Side-chain swaps in a nanobody directed at a BFN domain-containing protein

The target, a BFN domain-containing protein from the Bacteroidota/Chlorobiota group, had the sequence: MKKKRLEIVGMSYSQSQTGAYALILGSPGEKRRLPIIIGGAEAQSIAMELEKMKPARPLTHDLFKSLADHFMISVKEVLINKFEEGIFFSVLLCEHLGEITEIDSRTSDAVAIALRFNCPIFVDEAILEEAGIVMEDEPIGEDPEADIELPKTRKSKSQYADFTEAQLNEMLKVAIEKENYEEASHLRDELSKRNLE

The starting nanobody (VHH) had the sequence: QVQLQESGGGLVQPGGSLRLSCAASGSTIGGRLVGWYRQAPGKQREPVAISFNEDGTGYAEPVKGRFTISRDNAQNKVYLQMNSLKPEDTAVYYCWLRRLSSKPRSWGQGTQVTVSS

A model of the two together, with the target as the first chain:
């Protein structure tokens, strides 16, 4: 199982899911990019760390880093190791007192954590083959009207699986504000499904 | 081409307040990183504040609690409210916008802030 190192190419607002962002990962010399839909909170966390800025209060990922540091836990790497139904799965390779543990994580959280530990991010090459898309070096950043087109999940019902109810409610608020009523309808349907239990 | 124009700088006494404004044209600021840097005489340009969308803000340590960044995506403007100003805050303040993290920031021309008795 070969793995490939990725770096953050950038983030862009998602036109396909109001209130969401596309996190773009890539490798030097590689034309394919791995686009990952993430929520606004994770995008904020990543952006703050990339810009070396501190919010007024620690974000969740800052708290994670502080807790890990206090107990001498380090994150050695992140591996994106599964892609199912449009959802990326990652593991954190953690070390404490010489003991190695892998911890399951959403890829958005894993990237935010990797930035704080300054550790490498890898992907199984098979996933890059399946979910990667060829992009021009600057297709998003040089076209002010362009947004990232992301791979659609064939199981559209799971497109919201990585979002909490709170995130879905925020996305719904934004969709209504932007008069994107088709997206608002999809969000209401998802929220209704979660509340019927 | 993105164009950024700062305004609102000036001379103010210590403890005073100023509000900087930055008007963007050629690109919308919605969904994008915007912020402020400053450059004091004889020093390198340093970060001041960042706004990620409507709710996420961050600050450099020396200004935390005194400065507030805000944005108006509909008016395509970025603001920096500066309170409790100190002589150490004397600098040229630059508005910036960044489309992708791997791309250079687009910069404004700067506005002078001088804090002196």
């Amino acid at each position: 199982m070969k793995k490939k190192r990725l770096e953050i190419v950038g983030m862009s607002y998602s036109q396909s899911q109001t209130g969401a962002y596309a996190l773009i990962l890539g490798s030097p010399g590689e034309k394919r990019r791995l686009p990952i839909i993430i929520g606004g909170a994770e995008a904020q966390s990543i952006a703050m760390e990339l810009e070396k800025m501190k919010p007024a209060r620690p974000l969740t990922h800052d708290l994670f880093k502080s807790l890990a540091d206090h107990f001498m836990i380090s994150v050695k790497e992140v591996l994106i190791n599964k892609f199912e139904e449009g959802i990326f799965f990652s593991v954190l390779l953690c070390e404490h007192l010489g003991e190695i543990t892998e911890i399951d994580s959403r890829t958005s959280d894993a990237v935010a954590i990797a930035l704080r530990f300054n550790c490498p991010i890898f992907v199984d090459e098979a996933i890059l083959e399946e979910a990667g898309i060829v992009m021009e070096d600057e297709p998003i950043g040089e076209d002010p009207e362009a947004d990232i087109e992301l791979p659609k999940t064939r199981k559209s019902k799971s497109q919201y699986a990585d979002f909490t109810e709170a995130q879905l409610n925020e996305m719904l608020k934004v969709a209504i504000e932007k008069e994107n009523y088709e997206e608002a309808s999809h969000l209401r349907d998802e929220l209704s499904k979660r509340n019927l239990e | 081409q993105v164009q950024l124009q700062e305004s609102g700088g000036g001379l103010v006494q210590p403890g005073g307040s100023l509000r900087l404004s930055c008007a963007a044209s050629g690109s919308t600021i919605g969904g994008r990183l915007v912020g402020w840097y400053r450059q004091a005489p004889g020093k390198q340009r340093e970060p001041v504040a960042i706004s990620f969308n409507e709710d996420g803000t961050g600050y450099a340590e020396p200004v935390k609690g005194r400065f507030t960044i805000s944005r108006d995506n509909a008016q395509n403007k970025v603001y920096l409210q500066m309170n409790s100003l100190k002589p150490e805050d004397t600098a040229v303040y630059y508005c910036w916008l960044r489309r992708l993290s791997s791309k250079p920031r687009s910069w404004g021309q700067g506005t002078q802030v001088t804090v002196s008795s």

The site comprised the target's helical face from Gly40 to Glu51, the adjoining Met53–Ala56 loop, the Val9–Ser14 segment, strand residues Tyr21 and Ile24, and an acidic loop from Glu138 to Ile148. Initially, the binder's CDR2 lay against the helix, while CDR3 reached target Val9, Glu51 and Pro144. Residues are numbered sequentially along each chain, without an antibody numbering scheme.

All structures and outcomes described here were predicted, and none was measured. Each trial applied one or more swaps to the best design so far, termed the parent.

1. Phe52Ile/Gly58Lys/Leu100Tyr was compared with the parent for predicted binding, and the advantage went to the parent. In CDR2, Phe52 had rested against target Tyr21, Ala43, Gln44 and Ala47, and Gly58 had grazed Met48 and Met53–Pro55. In CDR3, Leu100 had met target Gly10. The variant could not be placed reliably. Losing the aromatic ring or crowding position 58 might have been responsible, but the swaps were not separated.

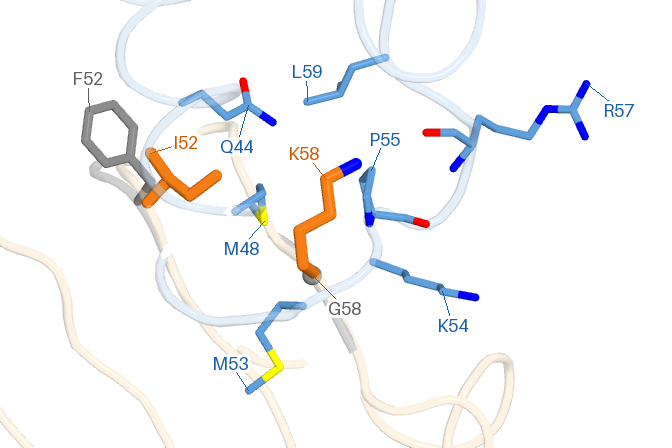
Phe52Ile and Gly58Lys are overlaid on the parent's pose near target Gln44, Met48 and Met53–Pro55, with old side chains gray, new ones orange and target residues blue. The close-ups each come from a single predicted structure, whose polar contacts are dashed; the text counts only contacts that most of the models share.

2. Arg32Trp/Leu33Arg/Arg105His presumably made the binder inferior to the parent at binding the target. In CDR1, Arg32 had hydrogen-bonded to the target's Pro144 backbone and Leu33 had contacted Ala47 and Glu51, while Arg105 in CDR3 had paired with Glu51. No dependable pose emerged. Removing arginines from acidic surroundings and charging a hydrophobic contact were both plausible costs.

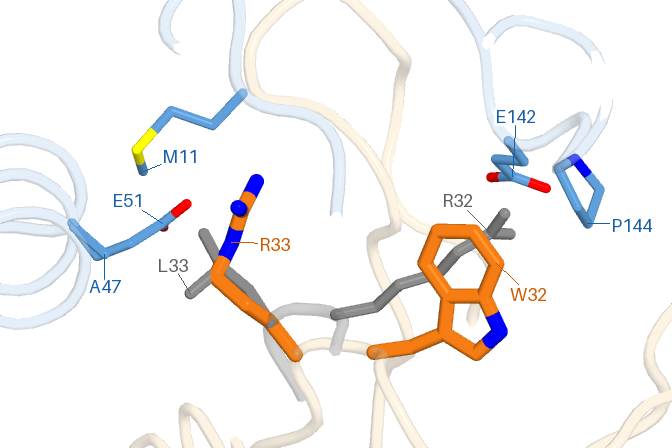
Arg32Trp and Leu33Arg are shown with target Ala47, Glu51, Glu142 and Pro144.

3. Gly56Asn/Thr57Leu/Arg99Asn led to a large loss of predicted affinity. The CDR2 residues Gly56 and Thr57 had only brushed target Gln44 and Met48, and Arg99 in CDR3 had leaned on Pro144. The variant's position was uncertain, leaving open whether added bulk beside the helix or lost charge beside the acidic loop mattered more.

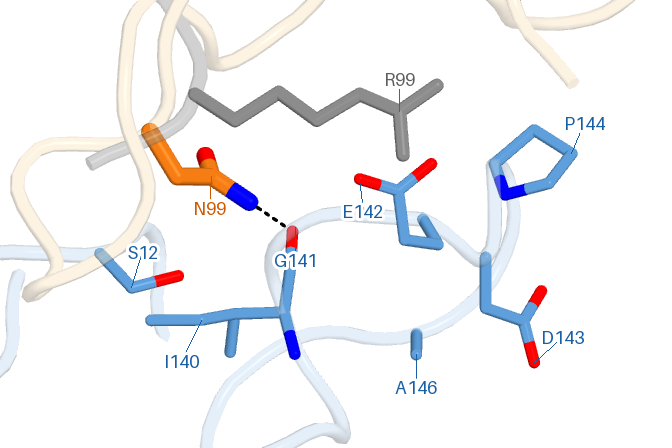
Arg99Asn is shown with target Ser12, Ile140–Pro144 and Ala146.

4. Gly31Phe/Ile50Phe/Lys103Pro likely gave a looser binder than the parent. Ile50 in CDR2 had fitted against target Met48, Glu51 and Met53, whereas Gly31 in CDR1 made scant contact and Lys103 in CDR3 none that persisted. A rigid ring might have fitted poorly at position 50, or proline might have distorted CDR3, but without a trustworthy pose neither idea could be checked.

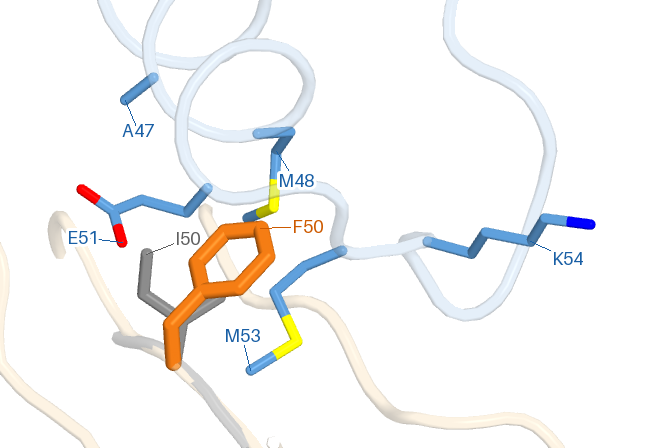
Ile50Phe is overlaid on the parent's pose beside target Ala47, Met48, Glu51 and Met53.

5. Lys103Arg, set against the parent, produced a tie in predicted binding. Unlike the lysine, the arginine settled against target Pro144. Binder Val2 also reached target Glu145, and Arg99 engaged Ala146. These additions brought no evident benefit, perhaps because the charge facing the acidic loop was unchanged, and the parent was kept.

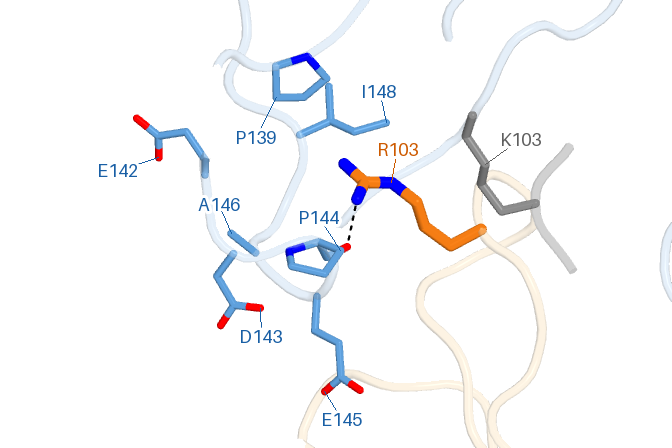
Lys103Arg is shown with target Pro139, Glu142–Ala146 and Ile148.

6. Gly58Arg/Tyr59Ser/Arg99Trp presumably left the binder far inferior to the parent in affinity. Gly58 had lain close to the target's Met53–Pro55 stretch, Tyr59 had formed a main-chain hydrogen bond with Lys54, and Arg99 had contacted Pro144. The variant had no credible placement. Since serine could in principle keep a main-chain bond, crowding at 58 or lost charge at 99 seemed reasonable, though unproven, explanations.

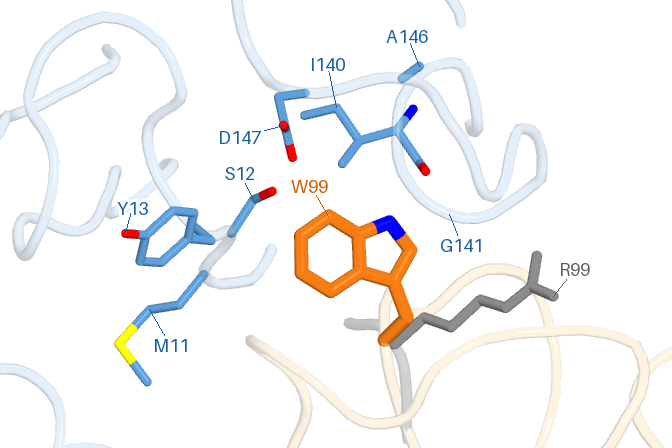
Arg99Trp is overlaid on the parent's pose near target Met11–Tyr13, Ala146 and Asp147.

7. Gly56Val/Arg98Lys/Ser102Arg brought a steep drop in predicted affinity. Gly56 had skimmed the target helix, while in CDR3 Arg98 had formed a salt bridge with target Glu51 and Ser102 had hydrogen-bonded to the Val9 backbone. The complex was not modelled with confidence. Valine would restrict a flexible glycine position, and arginine needs much more room than serine, but neither effect was isolated.

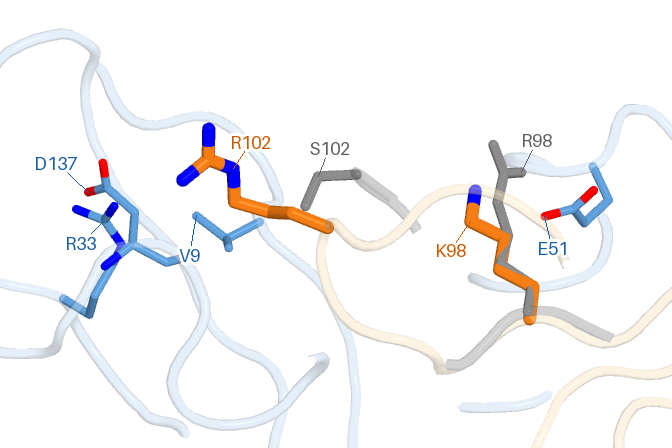
Ser102Arg and Arg98Lys are overlaid on the parent's pose with target Val9, Arg33, Glu51 and Asp137.

8. Arg98Lys alone likely made the binder neither tighter nor looser, so the parent stayed. Lysine preserved the salt bridge to target Glu51, although it lost arginine's packing there, and CDR3 gave up some contact with target Val9 and Gly10. Either cation apparently sufficed, suggesting that the previous loss arose from the other swaps or from the combination.

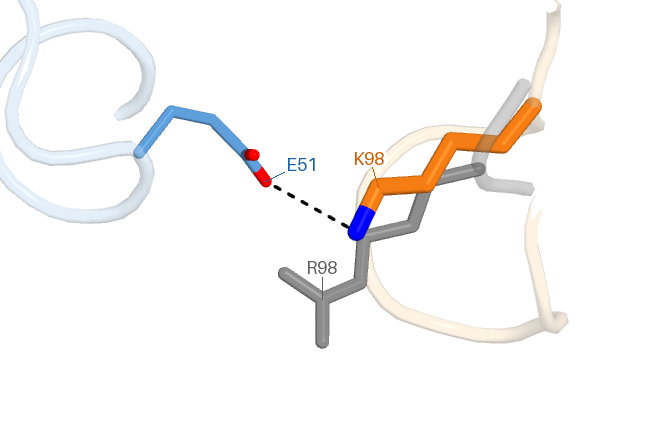
Arg98Lys is shown with target Glu51.

9. Gly31Val versus the parent was a draw in predicted binding. Valine rested on target Tyr13, which glycine had hardly reached, and binder Leu100 shifted its contact from target Gly10 to Tyr21. The added hydrophobic contact appeared to be worth little, and the swap was not retained.

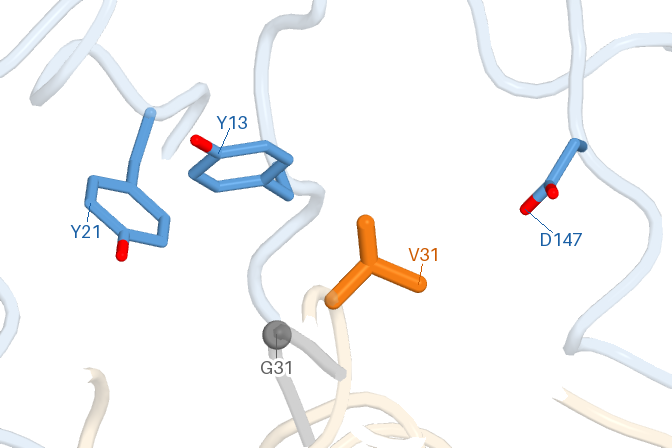
Gly31Val is shown with target Tyr13, Tyr21 and Asp147.

10. Ile50Met/Ser102Met/Lys103His presumably made the binder far superior to the parent at binding the target, and all three swaps were carried forward. Met50 met the same target residues as isoleucine, namely Met48, Glu51 and Met53, where its flexible, unbranched chain may have fitted more closely. Met102 exchanged hydrogen bonds to target Val9 for packing against Val9 and Gly10, and His103 only grazed Met11. Binder Leu100 moved from target Gly10 onto Tyr13 and Tyr21. The gain could not be assigned to any one swap.

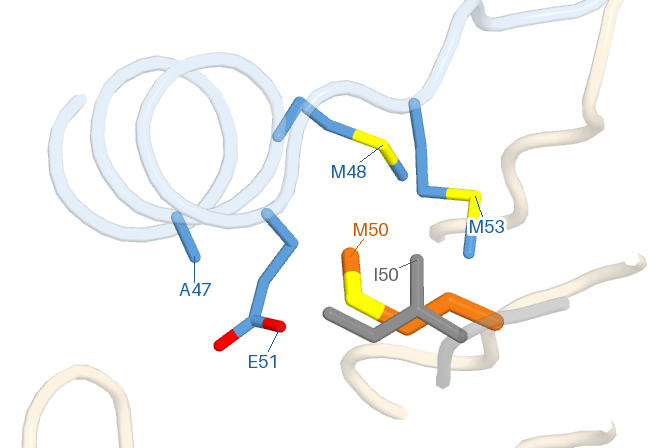
Ile50Met is shown with target Ala47, Met48, Glu51 and Met53.

11. Gly31Tyr resulted in parity of predicted affinity with the new parent. The ring lay against target Tyr13, where glycine had made only glancing contact. As with valine, covering more of that tyrosine offered no discernible advantage, and glycine remained.

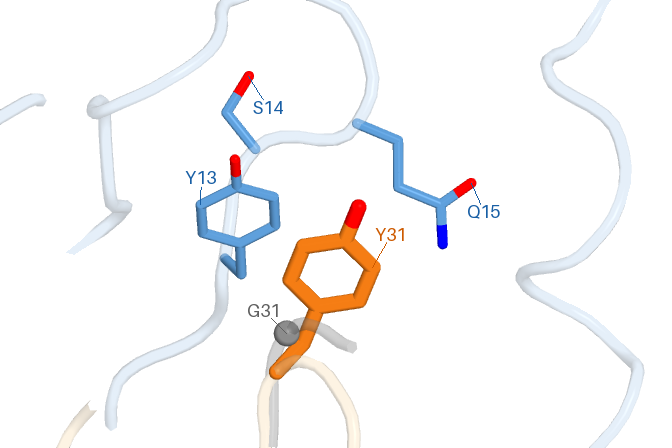
Gly31Tyr is shown with target Tyr13, Ser14 and Gln15.

12. Gly30Phe/Gly58Leu/Arg99Phe likely yielded a much looser binder than the parent. The original residues had touched the target only lightly: Gly30 in CDR1 at Gln15, Gly58 at Met48 and Met53–Pro55, and Arg99 at Asp143 and Pro144. No reliable pose was found. Light contact need not imply spare room, and once again an enlarged position 58 and an uncharged position 99 accompanied a loss.

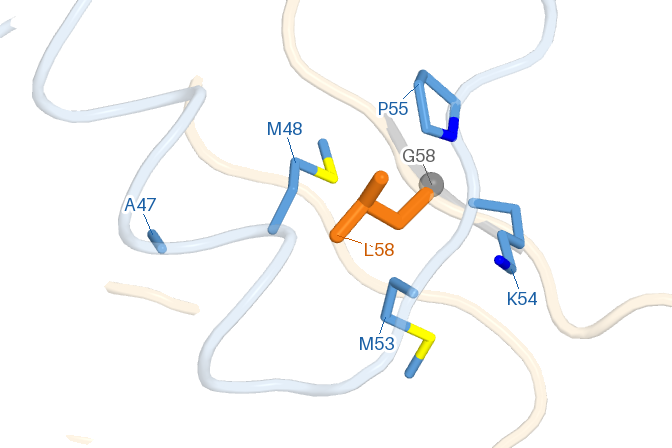
Gly58Leu is overlaid on the parent's pose beside target Ala47, Met48 and Met53–Pro55.

13. His103Arg was weighed against the parent for predicted binding, and the advantage went to the variant, which became the parent. Whereas histidine had scarcely reached target Met11, arginine formed a salt bridge with Glu138. Binder Arg99 gained a hydrogen bond to the target's Pro144 backbone and Ser101 met Ile148, although Met102 left Val9. A long cation probably suited the acidic loop better than largely neutral histidine, consistent with the earlier tie between lysine and arginine.

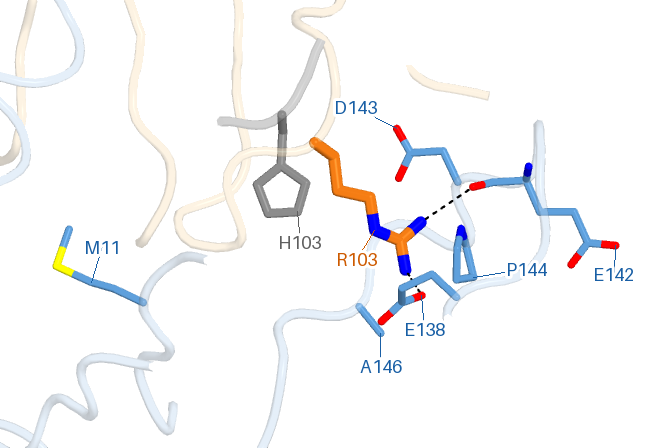
His103Arg is shown with target Met11, Glu138, Glu142–Pro144 and Ala146.

14. Leu100Phe/Met102Ser/Ser106Thr, all in CDR3, presumably made the binder superior to the parent in affinity, and the set was adopted. Leu100 had contacted target Met11, Tyr13 and Tyr21, with a main-chain bond to Met11. Phe100 instead nestled among Gly10, Met11, Ser12, Ile24 and Ile148. Position 102 gave up methionine's contact with target Leu50 and regained a hydrogen bond to the Val9 backbone, while Thr106 brushed Pro144 and Glu145, where serine had made no lasting contact. In CDR1, Gly31 bonded to target Ser14, Leu33 reached Tyr13, and Arg32 switched its salt bridge from Asp147 to Glu145. Burial of the phenyl ring was an attractive explanation, but it was not tested alone.

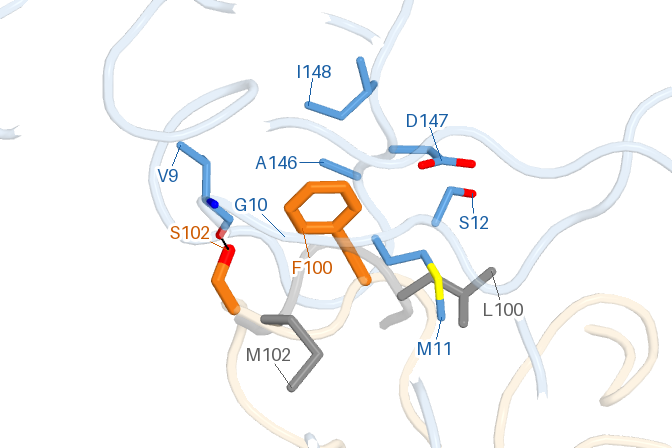
Leu100Phe and Met102Ser are shown with target Val9–Ser12 and Ala146–Ile148.

15. Arg103Thr caused a large loss of predicted affinity. In this parent, the arginine had hydrogen-bonded to the target's Asp143 backbone and rested on Ala146, whereas threonine merely skimmed Gly141. More distant contacts also disappeared, between binder Val2, Gly31 and Met50 and target Glu145, Ser14 and Ala47, respectively. A short, neutral side chain seemed unable to hold the acidic loop, and arginine was kept.

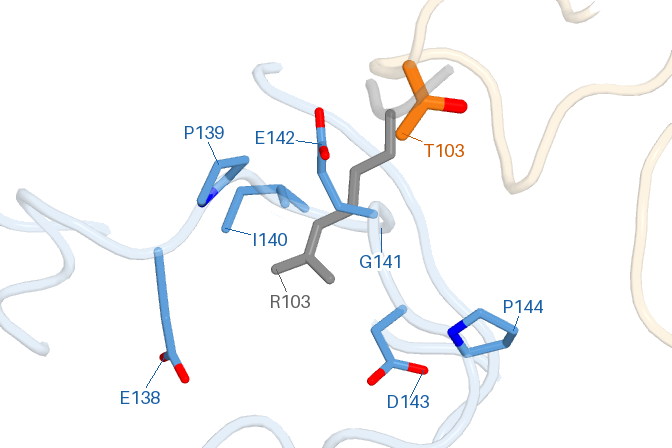
Arg103Thr is shown with target Glu138–Pro144.

16. Gly31Ser likely left the binder no tighter and no looser than the parent. Serine kept glycine's main-chain hydrogen bond to target Ser14 and added some packing there. That bond required no particular side chain, which may explain the tie, and the parent was unchanged.

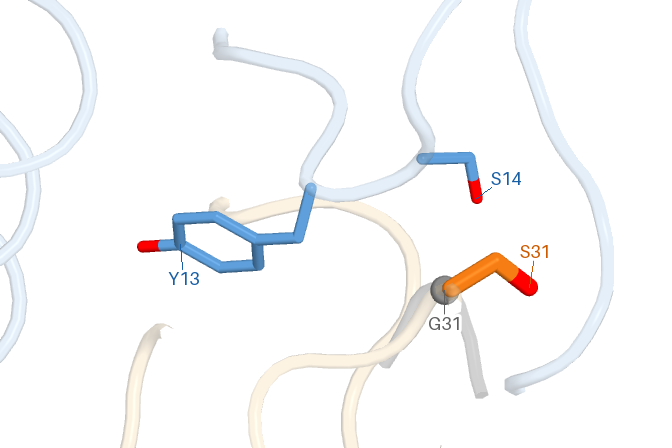
Gly31Ser is shown with target Tyr13 and Ser14.

17. Phe52Tyr was set against the parent, and predicted binding favored the parent. Both rings contacted target Tyr13, Tyr21, Ala43, Gln44 and Ala47, so the contacts themselves did not explain the loss. The added hydroxyl may have been crowded, or buried without a hydrogen-bonding partner.

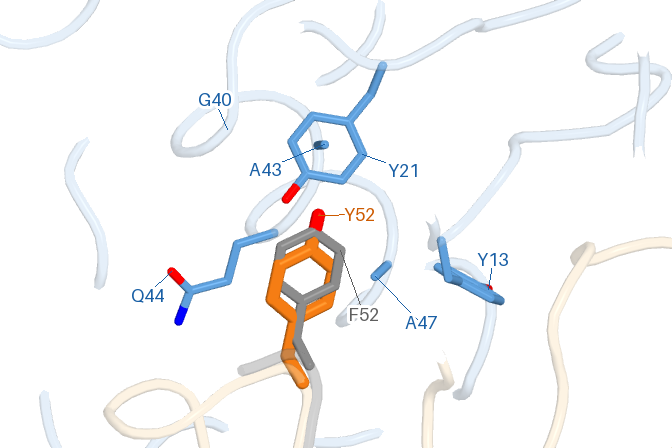
Phe52Tyr is shown with target Tyr13, Tyr21, Gly40, Ala43, Gln44 and Ala47.

The best design overall came from trial 14 and differed from the start by Ile50Met/Leu100Phe/Lys103Arg/Ser106Thr. It was predicted to bind far better than the starting nanobody, with a confidently modelled interface.

Its sequence was: QVQLQESGGGLVQPGGSLRLSCAASGSTIGGRLVGWYRQAPGKQREPVAMSFNEDGTGYAEPVKGRFTISRDNAQNKVYLQMNSLKPEDTAVYYCWLRRFSSRPRTWGQGTQVTVSS

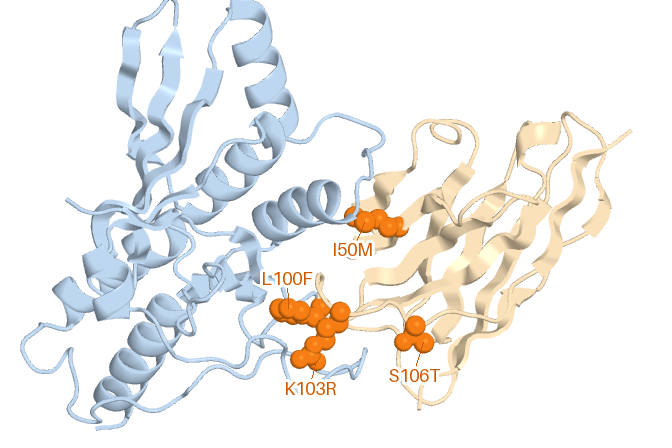
The final complex is shown with the target pale blue, the binder pale orange and the side chains that differ from the start as orange spheres.

For this target, the predictions favored hydrophobic packing flanked by positive charge. Binder Met50 and Phe52 covered the target helix, with phenylalanine preferred to tyrosine at 52, and Phe100 lay against target Ile24 and Ile148. Met50 and Phe100, however, were each introduced alongside other swaps. Position 103 favored a long cation facing the acidic loop, where binder Arg32 and Arg99 also paired with target Glu145 and Asp147. Binder Arg98 and Arg105 engaged target Glu51, with lysine tolerated at 98. Hydrogen bonds to the target backbone, from binder Tyr59, Lys64, Arg99, Ser101 and Ser102, completed the interface, while position 31 accepted several side chains without benefit.

The predictions argued most directly against a short, neutral residue at 103 and an added hydroxyl at 52. Enlarging Gly56 or Gly58 and replacing Arg99 also appeared unfavorable, although that evidence came only from combined swaps.